# Editing a nanobody against a Chromatiaceae nucleotidyl transferase domain

The target is a polymerase nucleotidyl transferase domain-containing protein from Chromatiaceae.

Target sequence: MSATLSIDPQQRELLLTLLRQWLPGTAVWAYGSRVNGTARPNSDLDLVAFAPPTRRQLLPAAREALDESNLPFLVDLHGWDELPARFHDNIRSNYVVLQAVGPPELQRQ

Starting nanobody, numbered sequentially along the chain: QVQLQESGGGLVQAGGSLRLSCAASGNRLGNRIKGWYRQAPGKEREFVAAIASYGLTDYADSVKGRFTISRDNAKNTVYLQMNSLKPEDTAVYYCASVSGTYWGQGTQVTVSS

This is the structural model for those sequences.
């Protein structure tokens, strides 16, 4: 069972809409303070996207869309391969799934 | 506009210490994960250290135990404390967002034997 994500339902709906639009077919997880129970109202929302090389170019536009949104906190979006190795282990230990990977053929790695 | 500015580089004898600073400016760079990278002449740029807003850090094996990354959120600044410096640490050190989108101009660190 994944941890609980510390954001309001309205914020969650906006976030999910933006992720579907800008990162279609791409798995996205939340981690960090909003997942580990230490978030404050102004804490960043930390996201990781599992974007294969063919979709990595989507990340800058997705970041811009999140930055321009009405979310009241900064969203810190990274590709999995952009993150240092210790971050991978930390994230695997405590995360919330926001968007599942696309069709099975897009999951092959 | 987003800007990363490094400072603190210089010439130091082997065994010595330096502290690098990276001041971030811009409305969207605040608490993003930041890191230090370095590039020696004729070599590829390599990862040195990174720090998240919530405190998680990571280091390249070559610098573990000698370098410490830290941050001051009030000053929007990331630091790299470099101790027990070796000639092999000679490089231009860059502050960057971990996404690779934003890079500073670099600061030269030269470690003499």
């Amino acid at each position: 069972m994944s941890a609980t994500l510390s954001i309001d339902p309205q914020q969650r709906e906006l976030l999910l809409t933006l992720l579907r639009q800008w990162l279609p077919g791409t798995a996205v997880w939340a981690y960090g303070s909003r997942v580990n129970g230490t978030a404050r109202p102004n804490s960043d929302l930390d996201l990781v996207a599992f974007a294969p090389p063919t979709r990595r170019q989507l990340l800058p536009a997705a970041r811009e869309a999140l930055d321009e949104s009405n979310l009241p906190f900064l969203v810190d979006l990274h590709g999995w391969d952009e993150l240092p190795a210790r971050f991978h282990d930390n994230i695997r230990s405590n995360y919330v799934v926001l968007q599942a990977v696309g069709p099975p053929e897009l999951q092959r790695q | 506009q987003v800007q990363l500015q490094e400072s603190g580089g210089g010439l130091v004898q082997a065994g010595g210490s330096l502290r690098l600073s990276c001041a971030a400016s811009g409305n969207r760079l605040g608490n993003r994960i930041k890191g230090w990278y370095r590039q020696a002449p004729g070599k590829e740029r390599e990862f040195v250290a990174a720090i998240a807003s919530y405190g998680l850090t990571d280091y390249a094996d070559s610098v573990k135990g000698r370098f410490t990354i830290s941050r001051d959120n009030a000053k929007n600044t990331v630091y790299l404390q470099m101790n027990s410096l070796k000639p092999e640490d000679t490089a231009v050190y860059y502050c960057a967002s971990v996404s690779g989108t934003y890079w500073g101009q670099g600061t030269q660190v030269t470690v003499s034997s």

Every structure and every change in binding described here is a computed prediction, not a measurement.

## 1. What does A52R do?

The nanobody is predicted to bind much more weakly. Its Ala52, in the CDR2 loop, rests against the target's Phe87, and with arginine there, no reliable binding arrangement emerges. A long, charged side chain probably cannot fit where a methyl group meets an aromatic ring. The edit is dropped.

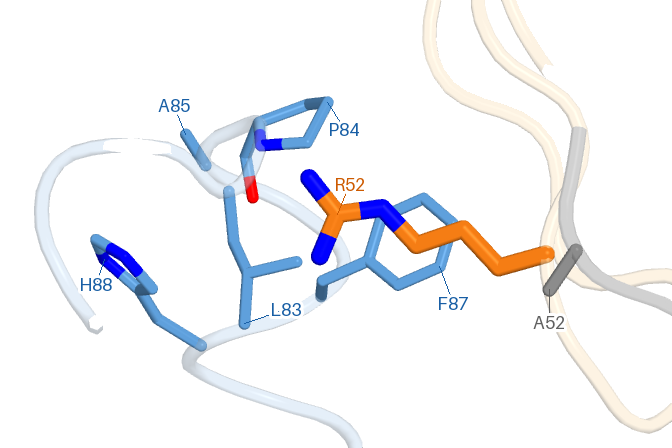
A52R overlaid on the earlier pose near target Pro84 and Phe87, with the old side chain in gray, the new one in orange and target residues in blue. These views use one predicted model apiece and draw its polar contacts as dashes; a bond that most other predictions lack is treated as absent in the text.

## 2. How do I33S and D58L fare together?

Predicted binding is far weaker, and neither edit stays. Ile33 in CDR1 touches target His78 and Phe87, while its backbone hydrogen-bonds to target Asp76. Asp58 in CDR2 lies against target Pro84, Arg86 and Phe87 and hydrogen-bonds to the backbone of Ala85 and Arg86. Leucine's side chain cannot make those bonds, but the variant's placement is uncertain and either edit could be responsible.

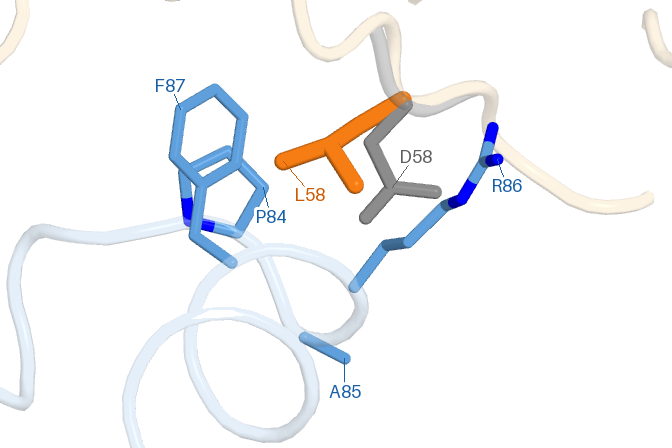
D58L overlaid on the earlier pose, beside target Pro84, Ala85, Arg86 and Phe87.

## 3. What about T57W with D58I?

This pair is predicted to bind much more weakly than the starting design, with no dependable pose. The binder's Thr57 hydrogen-bonds to target Arg86 through its backbone, which tryptophan could in principle also do. Isoleucine cannot replace the polar side chain of Asp58, making it a likely cause, though tryptophan's bulk may contribute.

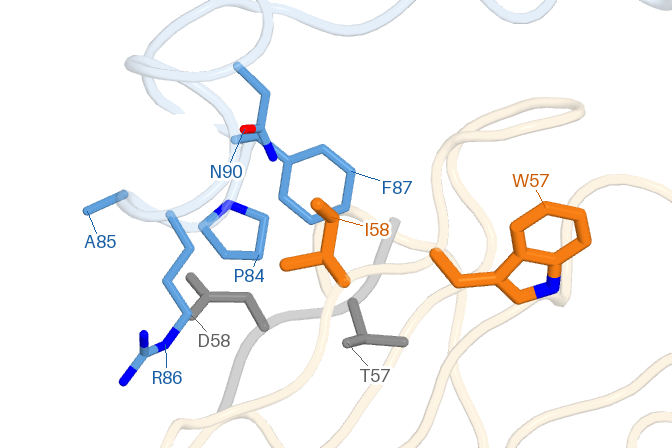
T57W and D58I near target Pro84, Arg86, Phe87 and Asn90.

## 4. What happens with R28H and L56V?

Binding is expected to be far weaker, so the starting design stays. Arg28 in CDR1 forms a salt bridge with target Glu68, and Leu56 in CDR2 sits against target Arg86, Phe87 and Asn90. Both replacements have less reach, and histidine is mostly uncharged. Without a trustworthy structure, this step cannot say which change matters.

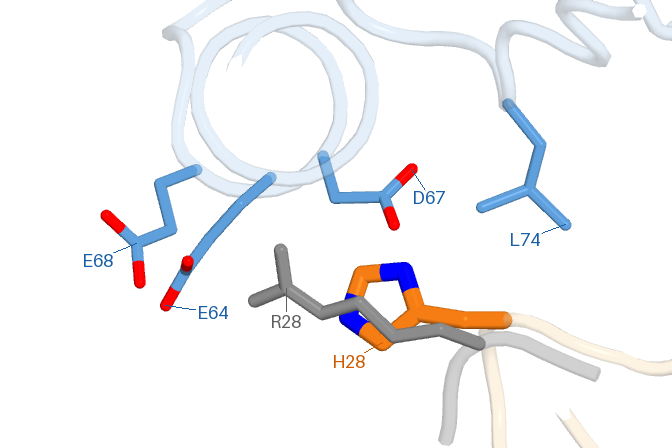
R28H among target Glu64, Asp67, Glu68 and Leu74.

## 5. What does R28H do alone?

Predicted binding is about the same, and the edit is not kept. The salt bridge to target Glu68 disappears and the binder's His28 only grazes target Leu74, so that bridge seems dispensable. This points to L56V as the main problem in step 4, perhaps because valine is too short to cover the surface that leucine does.

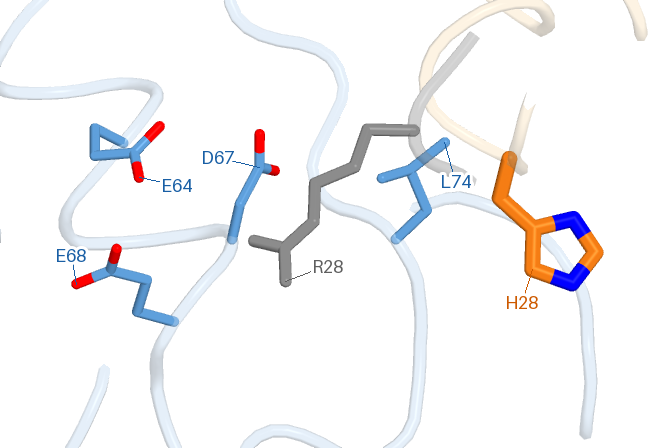
The single edit R28H, with target Glu68 and Leu74 nearby.

## 6. How does D58F affect binding?

The variant is predicted to bind much more weakly and cannot be placed with confidence. Phenylalanine might seem a good partner for target Pro84 and Phe87, but it is bulky and cannot reproduce aspartate's hydrogen bonds to the backbone of target Ala85 and Arg86. Those residues begin a helix, where exposed backbone NH groups commonly favor a small, negatively charged partner. That may explain why replacing the binder's Asp58 is so costly even on its own.

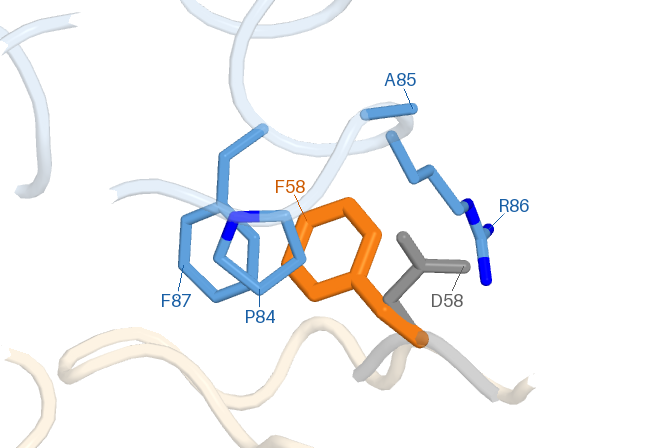
D58F superimposed on the earlier pose, next to target Pro84 through Phe87.

## 7. What comes of S53Q with Y54R?

Modelled binding weakens sharply, leaving no clear pose. In the starting CDR2, Ser53 lightly brushes target Asp44 and Asp46, while Tyr54 lies against target Tyr31, Gly32 and Asp46. The nearby acids might be expected to welcome arginine, but losing the flat ring or crowding position 53 could outweigh any attraction.

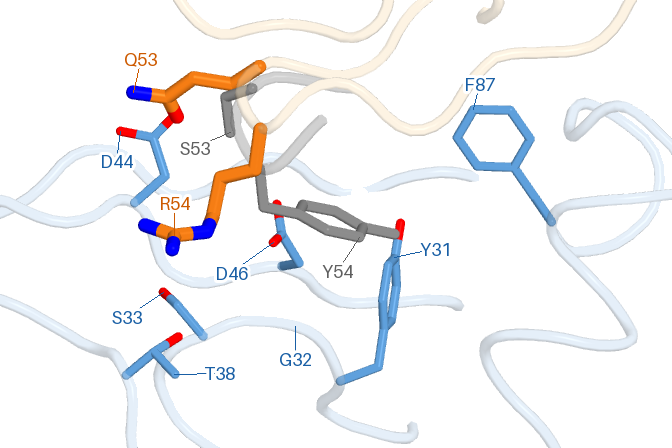
S53Q and Y54R near target Tyr31, Gly32, Asp44 and Asp46.

## 8. How does D58L fare alongside S99A?

It is predicted to bind far more weakly than the starting design, and the complex is uncertain. Ser99 in CDR3 makes only glancing contact with target Arg63, His78 and Glu82. Given step 6, the simpler explanation is the loss of the hydrogen bonds from binder Asp58 to the target's backbone.

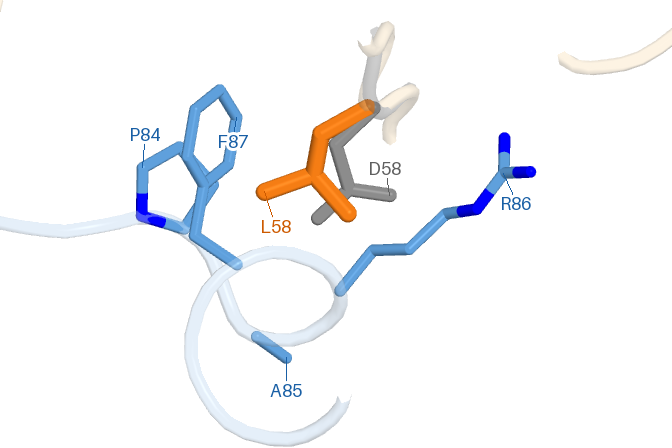
D58L laid over the earlier pose, with target Ala85, Arg86 and their neighbors.

## 9. What do A50M and S53R do?

Together they make predicted binding much weaker, and both are discarded. In CDR2, Ala50 sits just within reach of target Pro84 and Phe87, as Ser53 does of target Asp44 and Asp46. Light contact need not mean spare room, and either longer side chain may crowd the interface, though there is no reliable structure to confirm it.

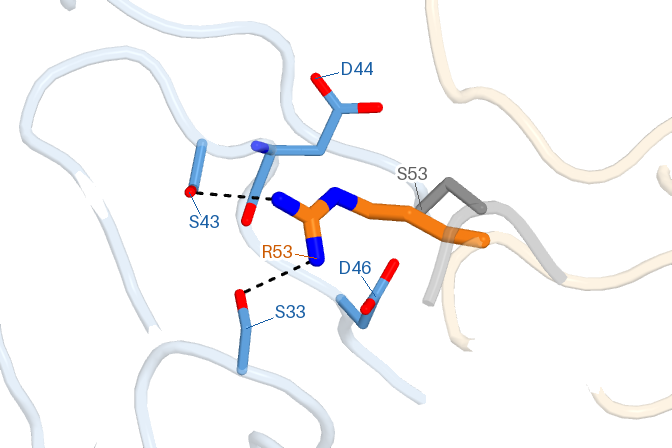
S53R beside target Ser33, Ser43, Asp44 and Asp46.

## 10. What is the effect of Y54G with D58N?

The nanobody is expected to bind much more weakly, with no settled position on the target. Glycine removes the ring that covers target Tyr31, Gly32 and Asp46. Asparagine keeps aspartate's shape but gives up its charge beside target Arg86. Either loss could be enough.

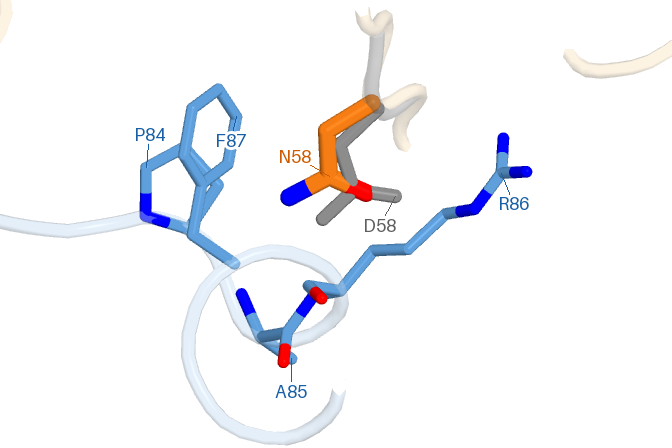
D58N overlaid on the earlier pose, near target Pro84, Ala85, Arg86 and Phe87.

## 11. How do V98Q and T101S play out?

Predicted binding is far weaker, so the starting nanobody remains the best design so far. In its CDR3, Val98 nestles against target His78 and Leu83, while Thr101 hardly reaches target Arg63. The variant's geometry is unclear, but a polar glutamine plausibly suits that partly hydrophobic patch less well than valine.

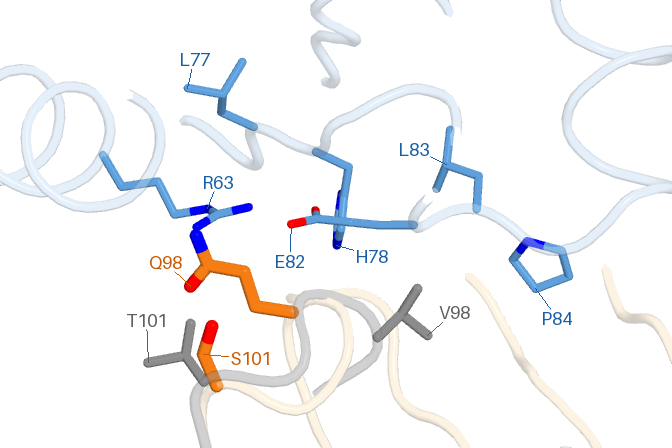
V98Q and T101S on the earlier pose, near target Arg63, His78 and Leu83.

## 12. What does I33A do?

The edited nanobody is predicted to bind more tightly and becomes the best design so far. Its Ala33 keeps the backbone hydrogen bond to target Asp76 but gives up isoleucine's contacts with target His78 and Phe87. Elsewhere, binder Ser53 gains a hydrogen bond to target Asp46, and binder Arg32 loses its salt bridge with target Asp76.

That exchange does not obviously explain the gain. One possibility is that a smaller side chain lets the neighboring loops settle more comfortably. The small serine in step 2 came with the loss of Asp58, which could have hidden any benefit.

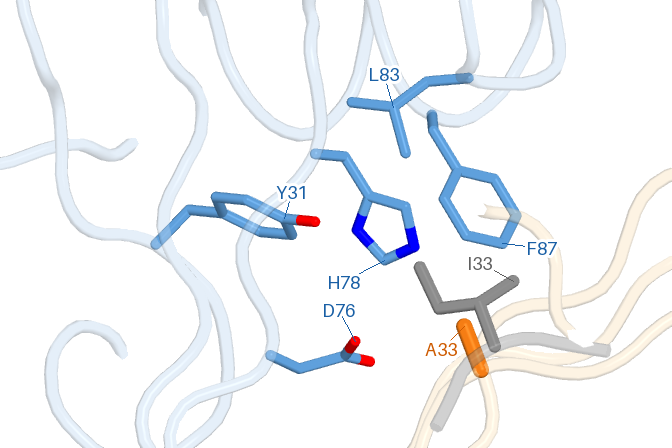
I33A among target Tyr31, Asp76, His78, Leu83 and Phe87.

## 13. What follows from Y54N and T57I?

Compared with the I33A design, the variant is predicted to bind much more weakly and has no convincing pose. Before the edit, binder Tyr54 lies on target Tyr31, Gly32 and Asp46 and also hydrogen-bonds to Asn90. Asparagine is polar but lacks that broad surface. Since binder Thr57 holds target Arg86 through its backbone, the missing ring is the likelier cause, though it is not isolated.

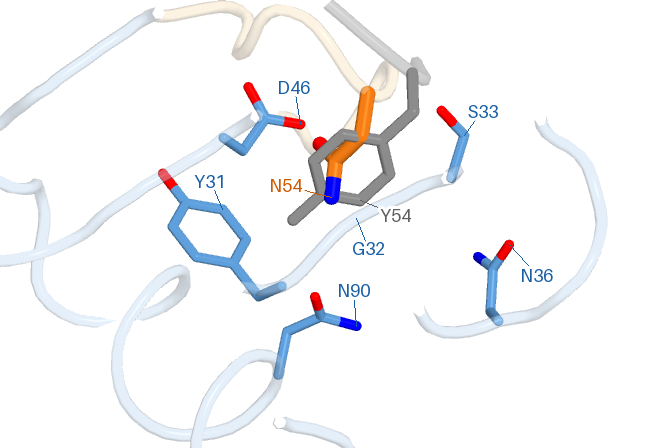
Y54N near target Tyr31, Gly32, Asp46 and Asn90.

## 14. How about L56V with D58N?

Binding is modelled as far weaker, and the pair is dropped. Valine shortens the side chain that meets target Arg86, Phe87 and Asn90, while asparagine neutralizes the one facing the backbone of Ala85 and Arg86. No firm pose results. Both edits look conservative, yet each has now appeared in two much weaker predictions, suggesting that this patch is particular about reach, charge or both.

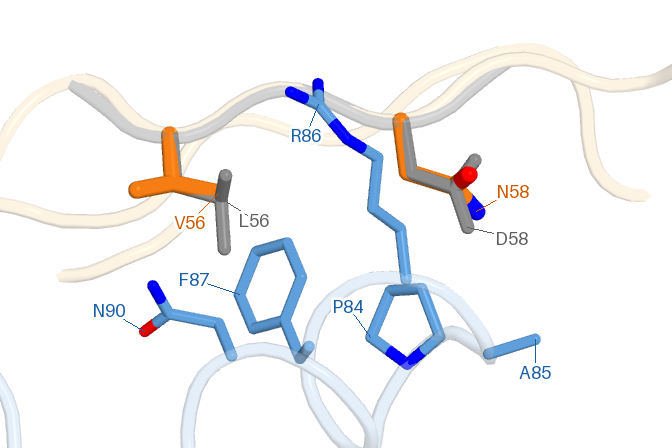
L56V and D58N superimposed on the earlier pose, beside target Ala85, Arg86, Phe87 and Asn90.

## 15. What happens with V98L and S99T?

Tighter binding is predicted, and both edits join I33A in the best design so far. In CDR3, Leu98 keeps valine's contact with target His78 but no longer presses on Leu83. The binder's Thr99 now rests against target Arg63, which serine only skimmed. Each edit adds one carbon, which may fill out this part of the interface, but neither can be credited separately.

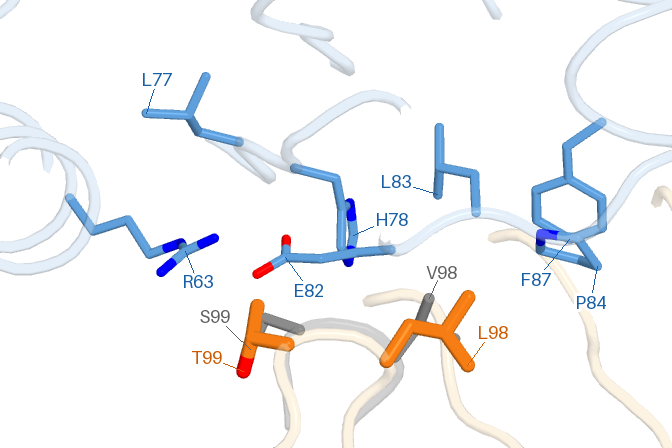
V98L and S99T near target Arg63, His78, Glu82 and Leu83.

## 16. What do N31R and Y54F bring?

This variant is predicted to bind more tightly, and both edits are carried forward. In CDR1, Asn31 only brushes target Asp44. Arg31 forms a salt bridge with it, lies against target Leu74 and hydrogen-bonds to the backbone of target Asn42. Binder Phe54 keeps the ring contacts with target Tyr31, Gly32 and Asp46, but loses tyrosine's hydrogen bond to Asn90.

Elsewhere in the binder, Arg28 trades a salt bridge with target Glu64 for contact with Leu74, Ser53 settles against target Asp44, and Leu56 eases off target Arg86. Arginine's reach and charge are an appealing explanation, although the two edits are not tested apart.

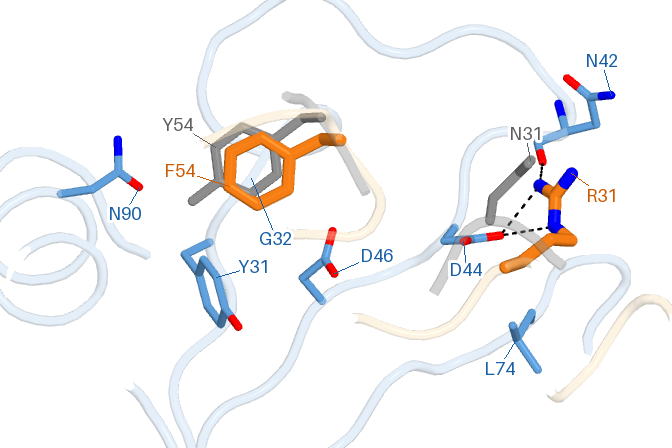
N31R and Y54F with target Tyr31, Asn42, Asp44, Asp46 and Leu74.

## 17. How do S53N and L98N fare?

The pair is expected to bind much more weakly than the best design so far, and its placement is unreliable. Binder Ser53 touches target Asp44 and hydrogen-bonds to Asp46, so asparagine may be too large there. Binder Leu98 by now only skims target His78, Glu82, Leu83, Pro84 and Phe87, but that largely nonpolar setting may still disfavor an amide.

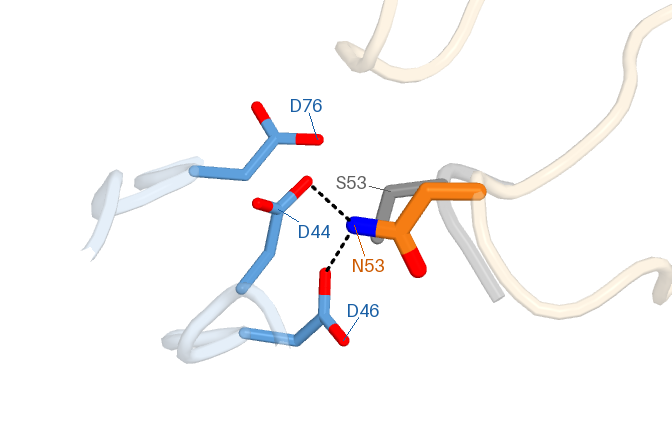
S53N beside target Asp44, Asp46 and Asp76.

## 18. What about R31N with A33P?

Predicted binding is essentially unchanged, so the step 16 design stays. Returning to asparagine removes the binder's bonds to target Asn42 and Asp44 and its contact from position 31 to Leu74. Proline, which has no backbone NH, loses the hydrogen bond to target Asp76 but rests against Asp76 and His78.

Other contacts shift too. Binder Arg28 leaves target Asp67 and Leu74 to regain its salt bridge with Glu64, while binder Phe54 and Leu56 pick up target Asn90 and Arg86, respectively. These gains may offset the losses, or Arg31 may matter less than its contacts suggest.

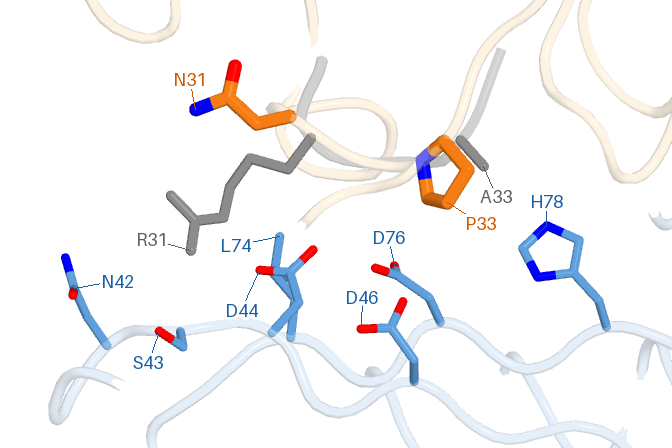
R31N and A33P near target Asn42, Asp44, Asp76 and His78.

## 19. What do A33L and L98I do?

The nanobody is predicted to bind far more weakly, and neither edit is kept. Its Leu33 retains the backbone bond to target Asp76 and touches His78 and Phe87, as isoleucine once did, while its Ile98 only grazes target His78 and Glu82. Binder Ser53 switches its hydrogen bond from target Asp46 to Asp44 and loses its packing there, and binder Asp58 loses contact with target Phe87. Bulk at position 33 may displace CDR2, which would fit step 12, but L98I could share the blame.

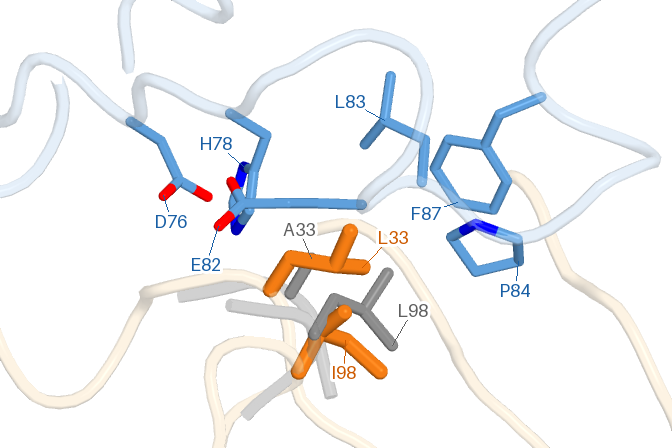
A33L and L98I among target Asp76, His78, Glu82 and Phe87.

## What this target wants from a binder

The best design overall comes from step 16. It carries N31R, I33A, Y54F, V98L and S99T, has a confidently modelled interface, and is predicted to bind much more tightly than the starting nanobody.

Final sequence: QVQLQESGGGLVQAGGSLRLSCAASGNRLGRRAKGWYRQAPGKEREFVAAIASFGLTDYADSVKGRFTISRDNAKNTVYLQMNSLKPEDTAVYYCASLTGTYWGQGTQVTVSS

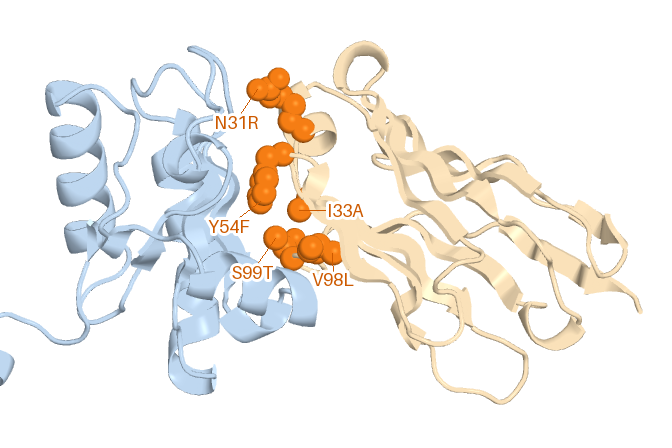
The whole final complex, with the target in pale blue, the binder in pale orange and the side chains that differ from the start as orange spheres.

The predictions favor a CDR2 that closely matches the target's surface from Pro84 to Asn90. The clearest preferences, each backed by a single edit, are for binder Asp58, which hydrogen-bonds to the start of a target helix, and for small Ala52 over arginine against target Phe87. Paired edits also suggest keeping leucine at binder position 56, a small serine at 53 beside target Asp44 and Asp46, and an aromatic ring at 54 against target Tyr31 and Gly32. That ring appears not to need a hydroxyl.

In CDR1, the predictions favor a compact residue at position 33, such as alanine. Positive charge complements the acids nearby, with binder Arg31 meeting target Asp44 and binder Arg32 meeting target Asp67 and Asp76. However, Arg32 is never varied, Arg31 can be replaced alongside A33P, and Arg28 tolerates histidine. In CDR3, the favored pair is a nonpolar leucine at 98 and a threonine at 99 against target Arg63.

The changes to avoid, on these predictions, are replacing Asp58 and putting a long, charged residue at 52. With less certainty, the same goes for enlarging 33 or 53, shortening 56, removing the ring at 54 and placing a polar amide at 98.